The target is a fucolectin tachylectin-4 pentraxin-1 domain-containing protein from the Pacific oyster, Crassostrea gigas. The sequence used here may be just one of its domains.

Target sequence: MYKSFAIATCSKYVTVAYKRTTVLSGTLDSNHSSSLAVDGVTLCPQNSNLVAVSNWSPVPWLMIQLDTTYYIEKVVIYAGDGVYASQANDIEIAIDVYKYLCGGLYPGPTAGNDVILFMCPPGSRGSSVTIQKIASGYVYLGICEVEVYGF

The site combines strands with neighboring loops, offering nonpolar side chains and exposed backbone to a 94-residue minibinder.

Starting binder: EEEFISLEKILKKYREIKEELKGVNPDVEEVIKRLKRSFKDYGIKNFNRVRIRFYKDKNGELDVKIIPPPEVIPLTNEEYDILVKILKKIKEEQ

The predicted pose of the binder on its target:
Amino acid sequence: MYKSFAIATCSKYVTVAYKRTTVLSGTLDSNHSSSLAVDGVTLCPQNSNLVAVSNWSPVPWLMIQLDTTYYIEKVVIYAGDGVYASQANDIEIAIDVYKYLCGGLYPGPTAGNDVILFMCPPGSRGSSVTIQKIASGYVYLGICEVEVYGF
Amino acid sequence: EEEFISLEKILKKYREIKEELKGVNPDVEEVIKRLKRSFKDYGIKNFNRVRIRFYKDKNGELDVKIIPPPEVIPLTNEEYDILVKILKKIKEEQ
Repeated sequence: MYKSFAIATCSKYVTVAYKRTTVLSGTLDSNHSSSLAVDGVTLCPQNSNLVAVSNWSPVPWLMIQLDTTYYIEKVVIYAGDGVYASQANDIEIAIDVYKYLCGGLYPGPTAGNDVILFMCPPGSRGSSVTIQKIASGYVYLGICEVEVYGF
Repeated sequence: EEEFISLEKILKKYREIKEELKGVNPDVEEVIKRLKRSFKDYGIKNFNRVRIRFYKDKNGELDVKIIPPPEVIPLTNEEYDILVKILKKIKEEQ
């Protein structure tokens, strides 16, 4: 299950993704590296160098490697603005190499700076989170920020 | 619109059409072995199958996406494209 909404409660938890190791399947260029998805910047204007963006690929993905194992409750995706927004269409969130799926495929259309919530199944114990874009043809994956909440 | 297709079915189809595939192509036998081994090592319950999503592209033609776990074995674009071609053949014969 996924929902597009402002987070209704002020979370007392700190995202466990902040400045963790990230990997893109391939990177568009040096201005759009994977680390931009976990640098704490949740607002990414059009034409900014603030969005992690994949190369042109049939199934691009972004992976966050956590520092330890957590019971992951939810993943929050912040989309970029302008051309970056659609780069967060057609995404799926997986824990530990698709051991758990947090919701289903999110088709979009993603509006600029949208915040997308992916709830994980109870007991989603893992140490990695993957965002994969699954759409027809070759595409870009672009993610402004990823937050991961768990214990 | 989604289904699981066994890696063995992909390999069998590859062996049937291998001589029709032109040019220098990746070794699909080795690609399938790598996927199988990696899926098993990661504890994926359906390690002998791959998740497939089917689409109609903008021209109304069949498009296929393979959804392998991203950490298992990154596929080169060439490896991905040849698997997609094989999967299209399988789908067209159904």

At the start, the binder's second and third strands meet target residues I134 to G137, a proline-rich loop lies against target W61, V97 and Y98, and the third helix reaches target P58, V59 and Y138. All structures and binding effects here are computed, and none has been tested experimentally.

## Design 1: E71G

Binder E71 follows the loop prolines and rests against target M63 and V97. The prediction for E71G: probably a far better binder.

Glycine only grazes target W61 and M63, but binder P70 gains contact with target Q132, and binder N77 with target Y138. Removing a charge from nonpolar surroundings may help, as may glycine's backbone freedom. This becomes the best design so far.

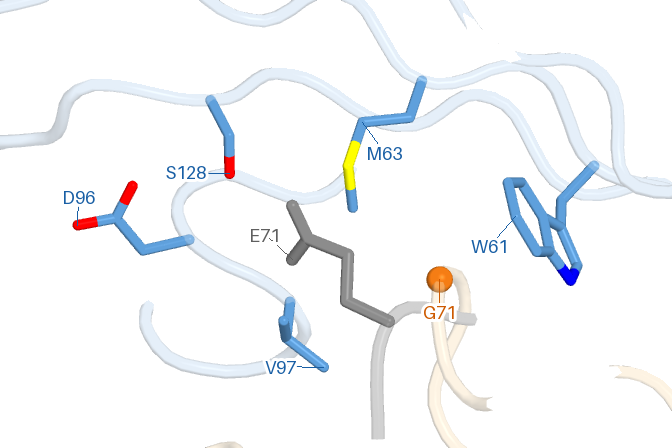
E71G, with the old side chain in gray, the new residue in orange, and target residues including W61, M63 and V97 in blue. Each close-up shows one of several predicted models, with close polar atoms joined by dashes; some don't hold up in repeat predictions, and the text doesn't count them.

## Design 2: D57I and K65R

Binder D57, in the second strand, has no lasting target contact, while K65, in the third, hydrogen-bonds to the backbone of target P58, A135 and G137. In the presence of D57I and K65R, predicted binding appears greatly diminished.

Arginine keeps the bond to target A135 and adds S136, but loses those to P58 and G137. Binder Y55 and D63 also lose contacts. A disturbed fit along this target loop may explain the drop, though either edit could be responsible. Neither is kept.

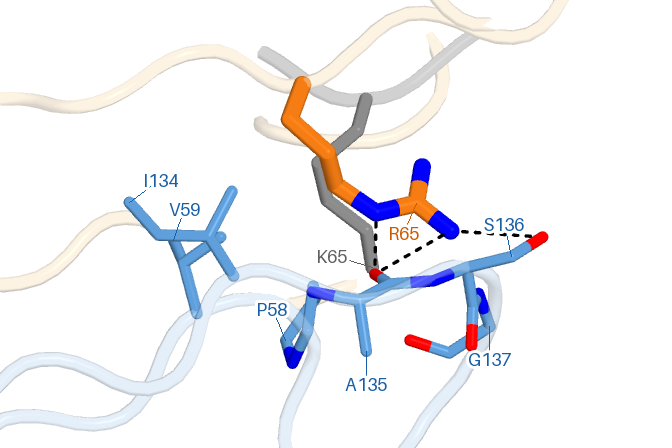
K65R beside target P58, V59 and I134 to G137.

## Design 3: R53I and D63K

In the binder's strands, R53 brushes target L105 and I134, and D63 hydrogen-bonds to target S136 and the G137 backbone. If R53I and D63K are introduced, binding is expected to weaken sharply.

The binder can no longer be placed reliably. Lysine cannot accept hydrogen bonds as aspartate does, a plausible cause, but R53I may contribute. Both are dropped.

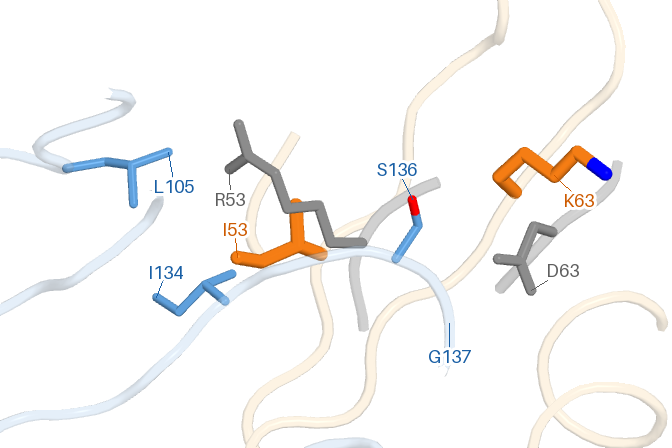
D63K and R53I with target L105, I134, S136 and G137.

## Design 4: I44M and R53I

Binder loop residue I44 lightly touches target V97, as R53 does target L105 and I134. The forecast for I44M with R53I: probably a much worse binder.

Methionine settles against target V97 and Y98, while I53 only skims target I134. Binder Y55 and D63 lose their hydrogen bonds to the target backbone, suggesting that extra nonpolar contact does not repay a poorer polar fit. The pair is discarded.

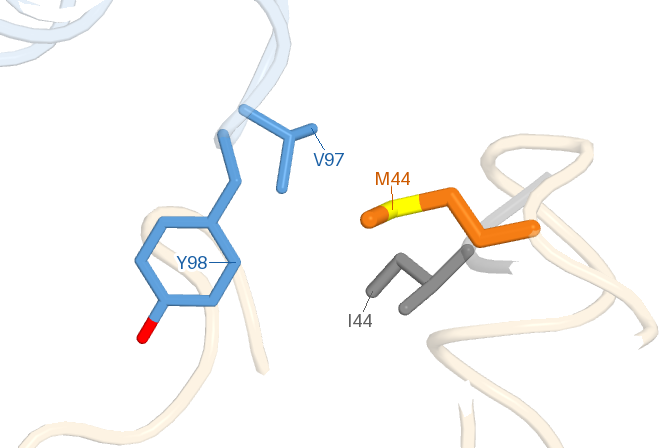
I44M next to target V97 and Y98.

## Design 5: P69L and P74D

In the binder's proline-rich loop, P69 lies against target Y98 and P74 just reaches target S25. With P69L and P74D present, modeled binding appears severely diminished.

No dependable bound arrangement emerges. Proline restricts the backbone, so these replacements may loosen a loop shaped to fit the target. Both prolines stay.

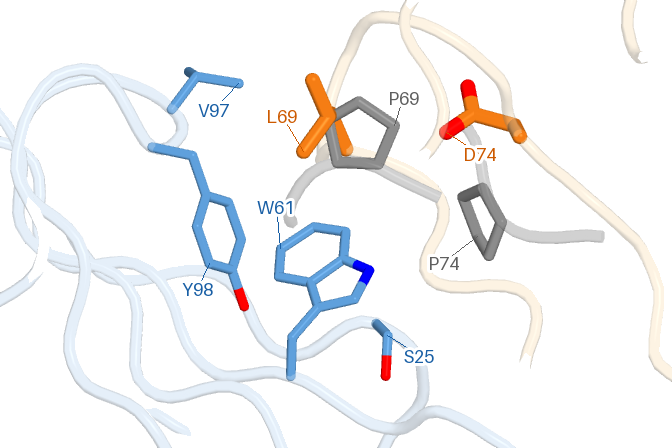
P69L and P74D with target S25, W61, V97 and Y98.

## Design 6: Y80F

Binder Y80, in the third helix, leans on target P58 and V59. If Y80F is introduced, binding is predicted to weaken.

Phenylalanine touches the same residues, so the contacts do not explain the loss. Only the hydroxyl is removed, which hints that this position prefers a ring with some polarity. The edit is not retained.

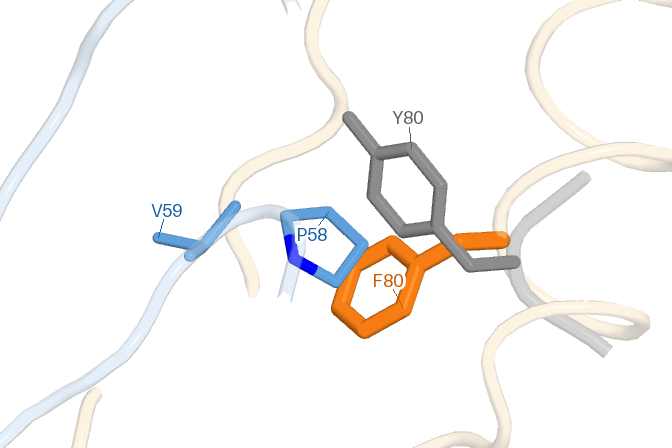
Y80F beside target P58 and V59.

## Design 7: Y42K and Y80H

Binder Y42, in the second helix, grazes target V97, and Y80 contacts target P58 and V59. The prediction for Y42K with Y80H: probably a better binder.

Lysine makes no persistent contact, and histidine keeps only target P58. A polar ring at 80 fits the reading of Y80F, but the contacts offer no clear reason for the gain, and either edit could supply it. Both join E71G in the best design so far.

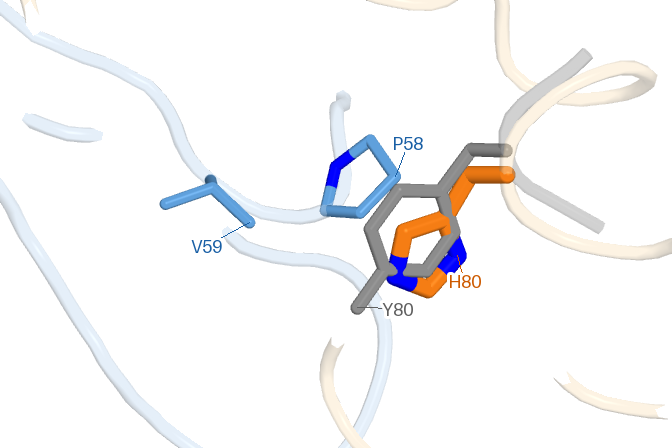
Y80H beside target P58 and V59.

## Design 8: F39M and K65R

Binder F39, in the second helix, has no regular target contact, while K65 bonds to the backbone of target P58, A135 and G137. In the presence of F39M and K65R, predicted binding appears enhanced.

M39 also stays off the target. Arginine spreads over target V59 and A135 to G137, bonding to the G137 backbone, and binder N77 trades a hydrogen bond with target Y138 for one with the W56 backbone. Given design 2, arginine's value may depend on its surroundings, or the accompanying edits may drive both results. F39M and K65R are carried forward.

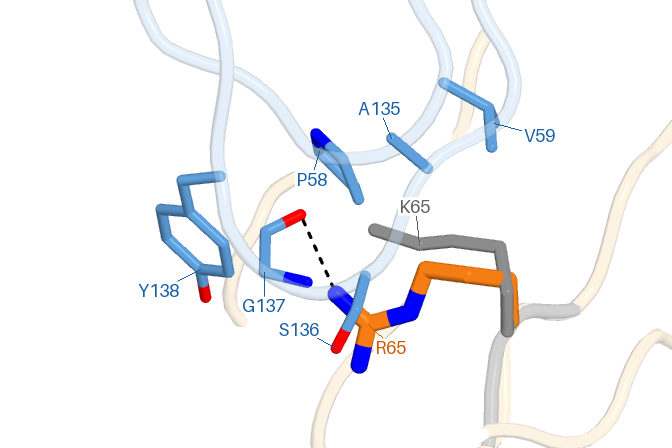
K65R with target P58, V59 and A135 to Y138.

## Design 9: P68N and P74V

Binder P68 makes a backbone hydrogen bond to target Q132, and P74 now rests on target S25. If P68N and P74V enter the loop, binding is expected to weaken greatly.

The modeled placement is too uncertain to assign contacts. As in design 5, lost loop rigidity is a reasonable guess, without singling out either proline. The edits are set aside.

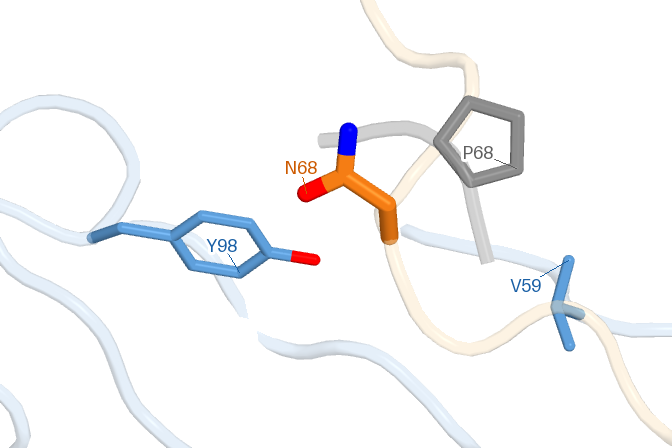
P68N, laid onto the earlier design's pose, near target V59 and Y98.

## Design 10: I44V and R49K

Binder I44 now sits against target V97, while R49, in the second strand, has no consistent target partner. The estimate for I44V with R49K: probably a neutral change in predicted binding.

The shorter valine scarcely reaches target V97, and lysine preserves the charge at 49 without engaging the target. Both edits are conservative, and neither is adopted.

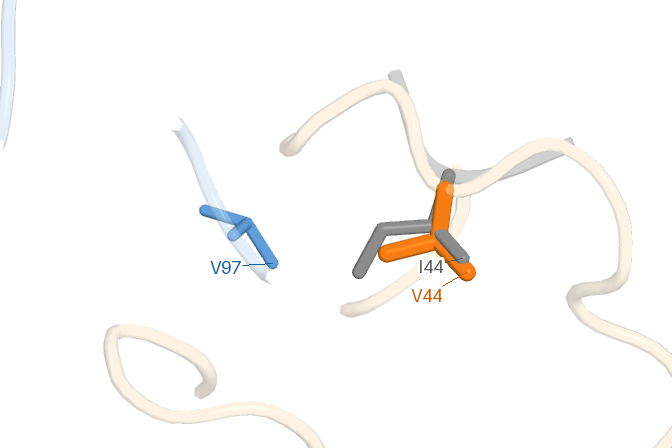
I44V next to target V97.

## Design 11: R65H and P69M

Binder R65 covers target V59 and A135 to G137, and P69 meets target Y98. With R65H and P69M present, computed binding appears strongly diminished.

The complex has no trustworthy arrangement. Histidine lacks arginine's reach and is usually uncharged, while methionine lacks proline's rigidity, so either could unsettle the interface. Neither is kept.

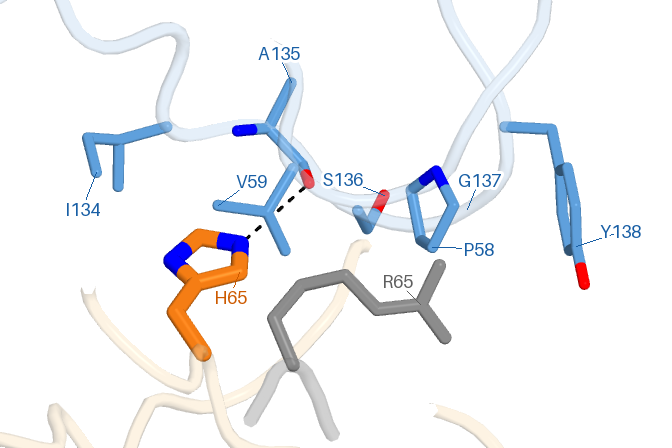
R65H with target P58, V59 and I134 to Y138.

## Design 12: I44V

Binder I44, against target V97, is now edited alone. If I44V is introduced, predicted binding stays about the same.

Valine again makes only glancing contact, while binder P69 picks up target V97. The extra carbon of isoleucine seems to matter little. The best design so far keeps I44.

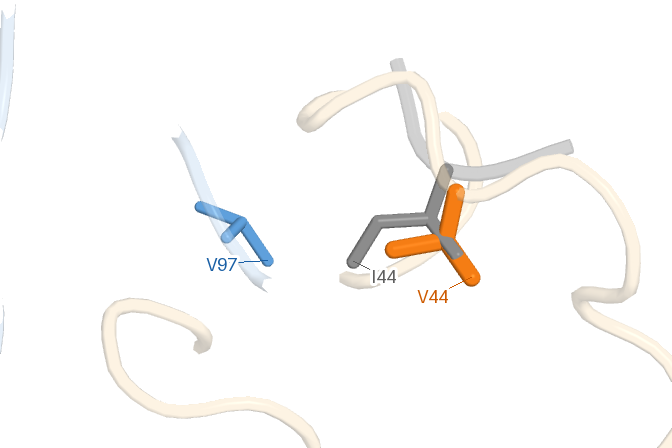
The single edit I44V beside target V97.

## Design 13: P70V

Binder P70 nestles among target W61, Y98, T130 and Q132. The prediction for P70V: probably a far worse binder.

Valine retains target T130 and Q132 but loses the aromatic rings. Binder P68 also loses its bond to target Q132, and P74 leaves target S25. Proline often stacks well on aromatic faces, and this single edit suggests that P70 both fills the site and positions its neighbors. Proline stays.

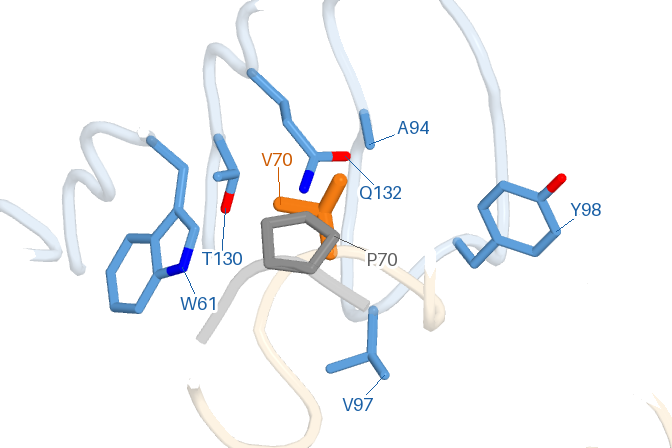
P70V among target W61, Y98, T130 and Q132.

## Design 14: K9E

Binder K9 lies in the first helix, without sustained target contact. In the presence of K9E, modeled binding appears unaffected.

Glutamate finds no target partner either, so the charge reversal is probably too remote to matter. It is not carried forward.

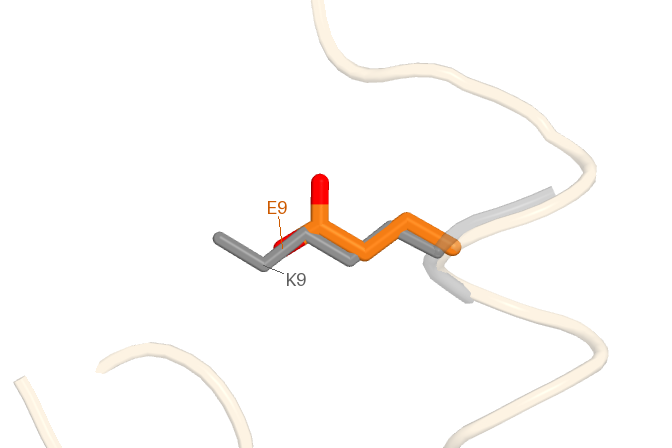
K9E, with no target residue close enough to be drawn.

## Design 15: N77H and D81E

In the binder's third helix, N77 hydrogen-bonds to the target W56 backbone and D81 to target Y138, and both lie against Y138. If N77H and D81E are introduced, binding is expected to weaken substantially.

The new residues preserve these interactions, so the contacts leave the drop unexplained. Larger side chains might make the same bonds with more strain. Both edits are dropped.

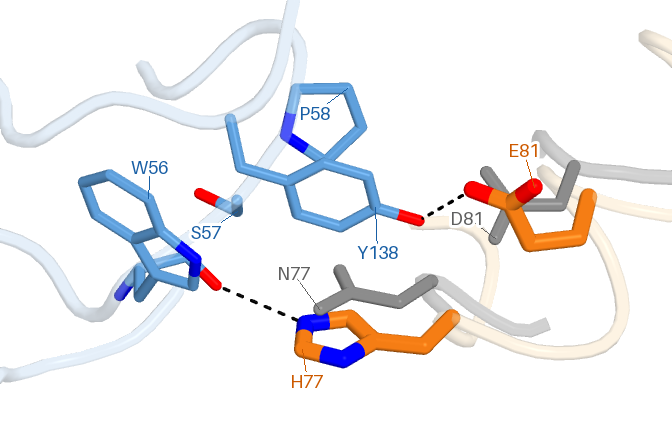
N77H and D81E with target W56, S57, P58 and Y138.

## Design 16: R65K and N77D

Binder R65 bonds to the target backbone at G137, and N77 does so at W56. The forecast for R65K with N77D: probably a much worse binder.

Lysine recovers its earlier backbone bonds. Aspartate still touches target Y138 but loses the W56 bond, perhaps because it lacks asparagine's hydrogen-bond donor, and it may repel nearby binder D81. Lysine served in earlier designs, making N77D the likelier cause, though it is not isolated. Neither edit is retained.

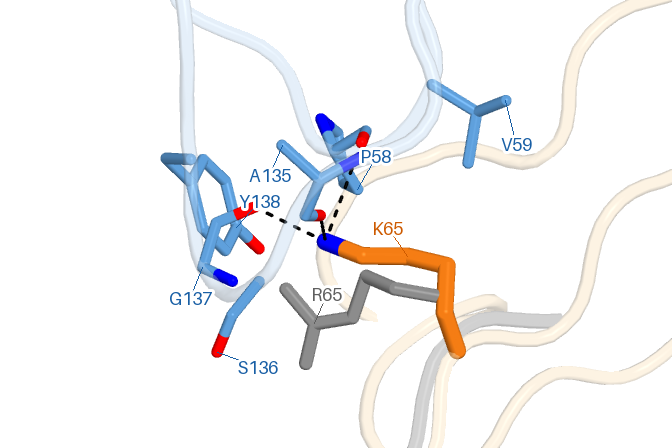
R65K with target P58, V59 and A135 to Y138.

## Design 17: R51E and G71K

Binder R51, in the second strand, forms a salt bridge with target E92, and G71 skims target W61 and M63. With R51E and G71K present, predicted binding appears greatly diminished.

No reliable placement is found. Glutamate would face a like charge on target E92, and lysine would restore bulk and charge at 71. Either could account for the loss, and both are discarded.

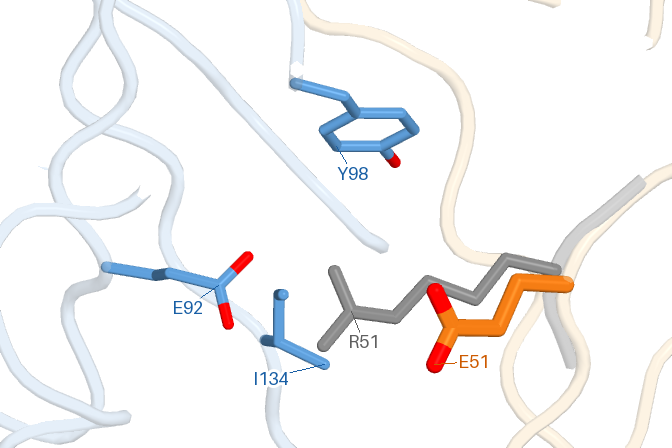
R51E, laid onto the earlier design's pose, with target E92, Y98 and I134.

## What the target favors

The best design overall is design 8, carrying F39M, Y42K, K65R, E71G and Y80H. It is predicted to bind far better than the starting binder, with a confidently modeled interface.

Final binder: EEEFISLEKILKKYREIKEELKGVNPDVEEVIKRLKRSMKDKGIKNFNRVRIRFYKDKNGELDVRIIPPPGVIPLTNEEHDILVKILKKIKEEQ

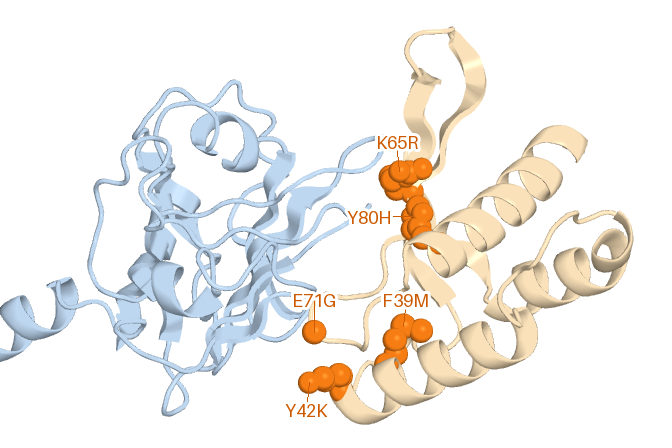
The whole final complex, with the target pale blue, the binder pale orange and side chains that differ from the start as orange spheres.

The predictions favor a proline-rich binder loop against target W61 and Y98. The clearest evidence, from single edits, supports proline at 70 and glycine at 71. Paired edits also argue for keeping P68, P69 and P74.

Along the binder's strands, the favored design has a positive R51 opposite target E92, with aromatic Y55, acidic D63 and a long basic residue at 65 hydrogen-bonding to target I134 to G137. Nonpolar I67 also rests on target I134, although it and Y55 are never varied. In the third helix, the models favor the short polar N77 and D81 around target W56 and Y138, and a polar ring at 80 against target P58.

Binder positions 9, 44 and 49 tolerate K9E, I44V and R49K. The predictions advise against replacing the loop prolines, reversing interface charges, enlarging the 77 and 81 pair, or trading hydrogen bonds to the target backbone for extra nonpolar contact.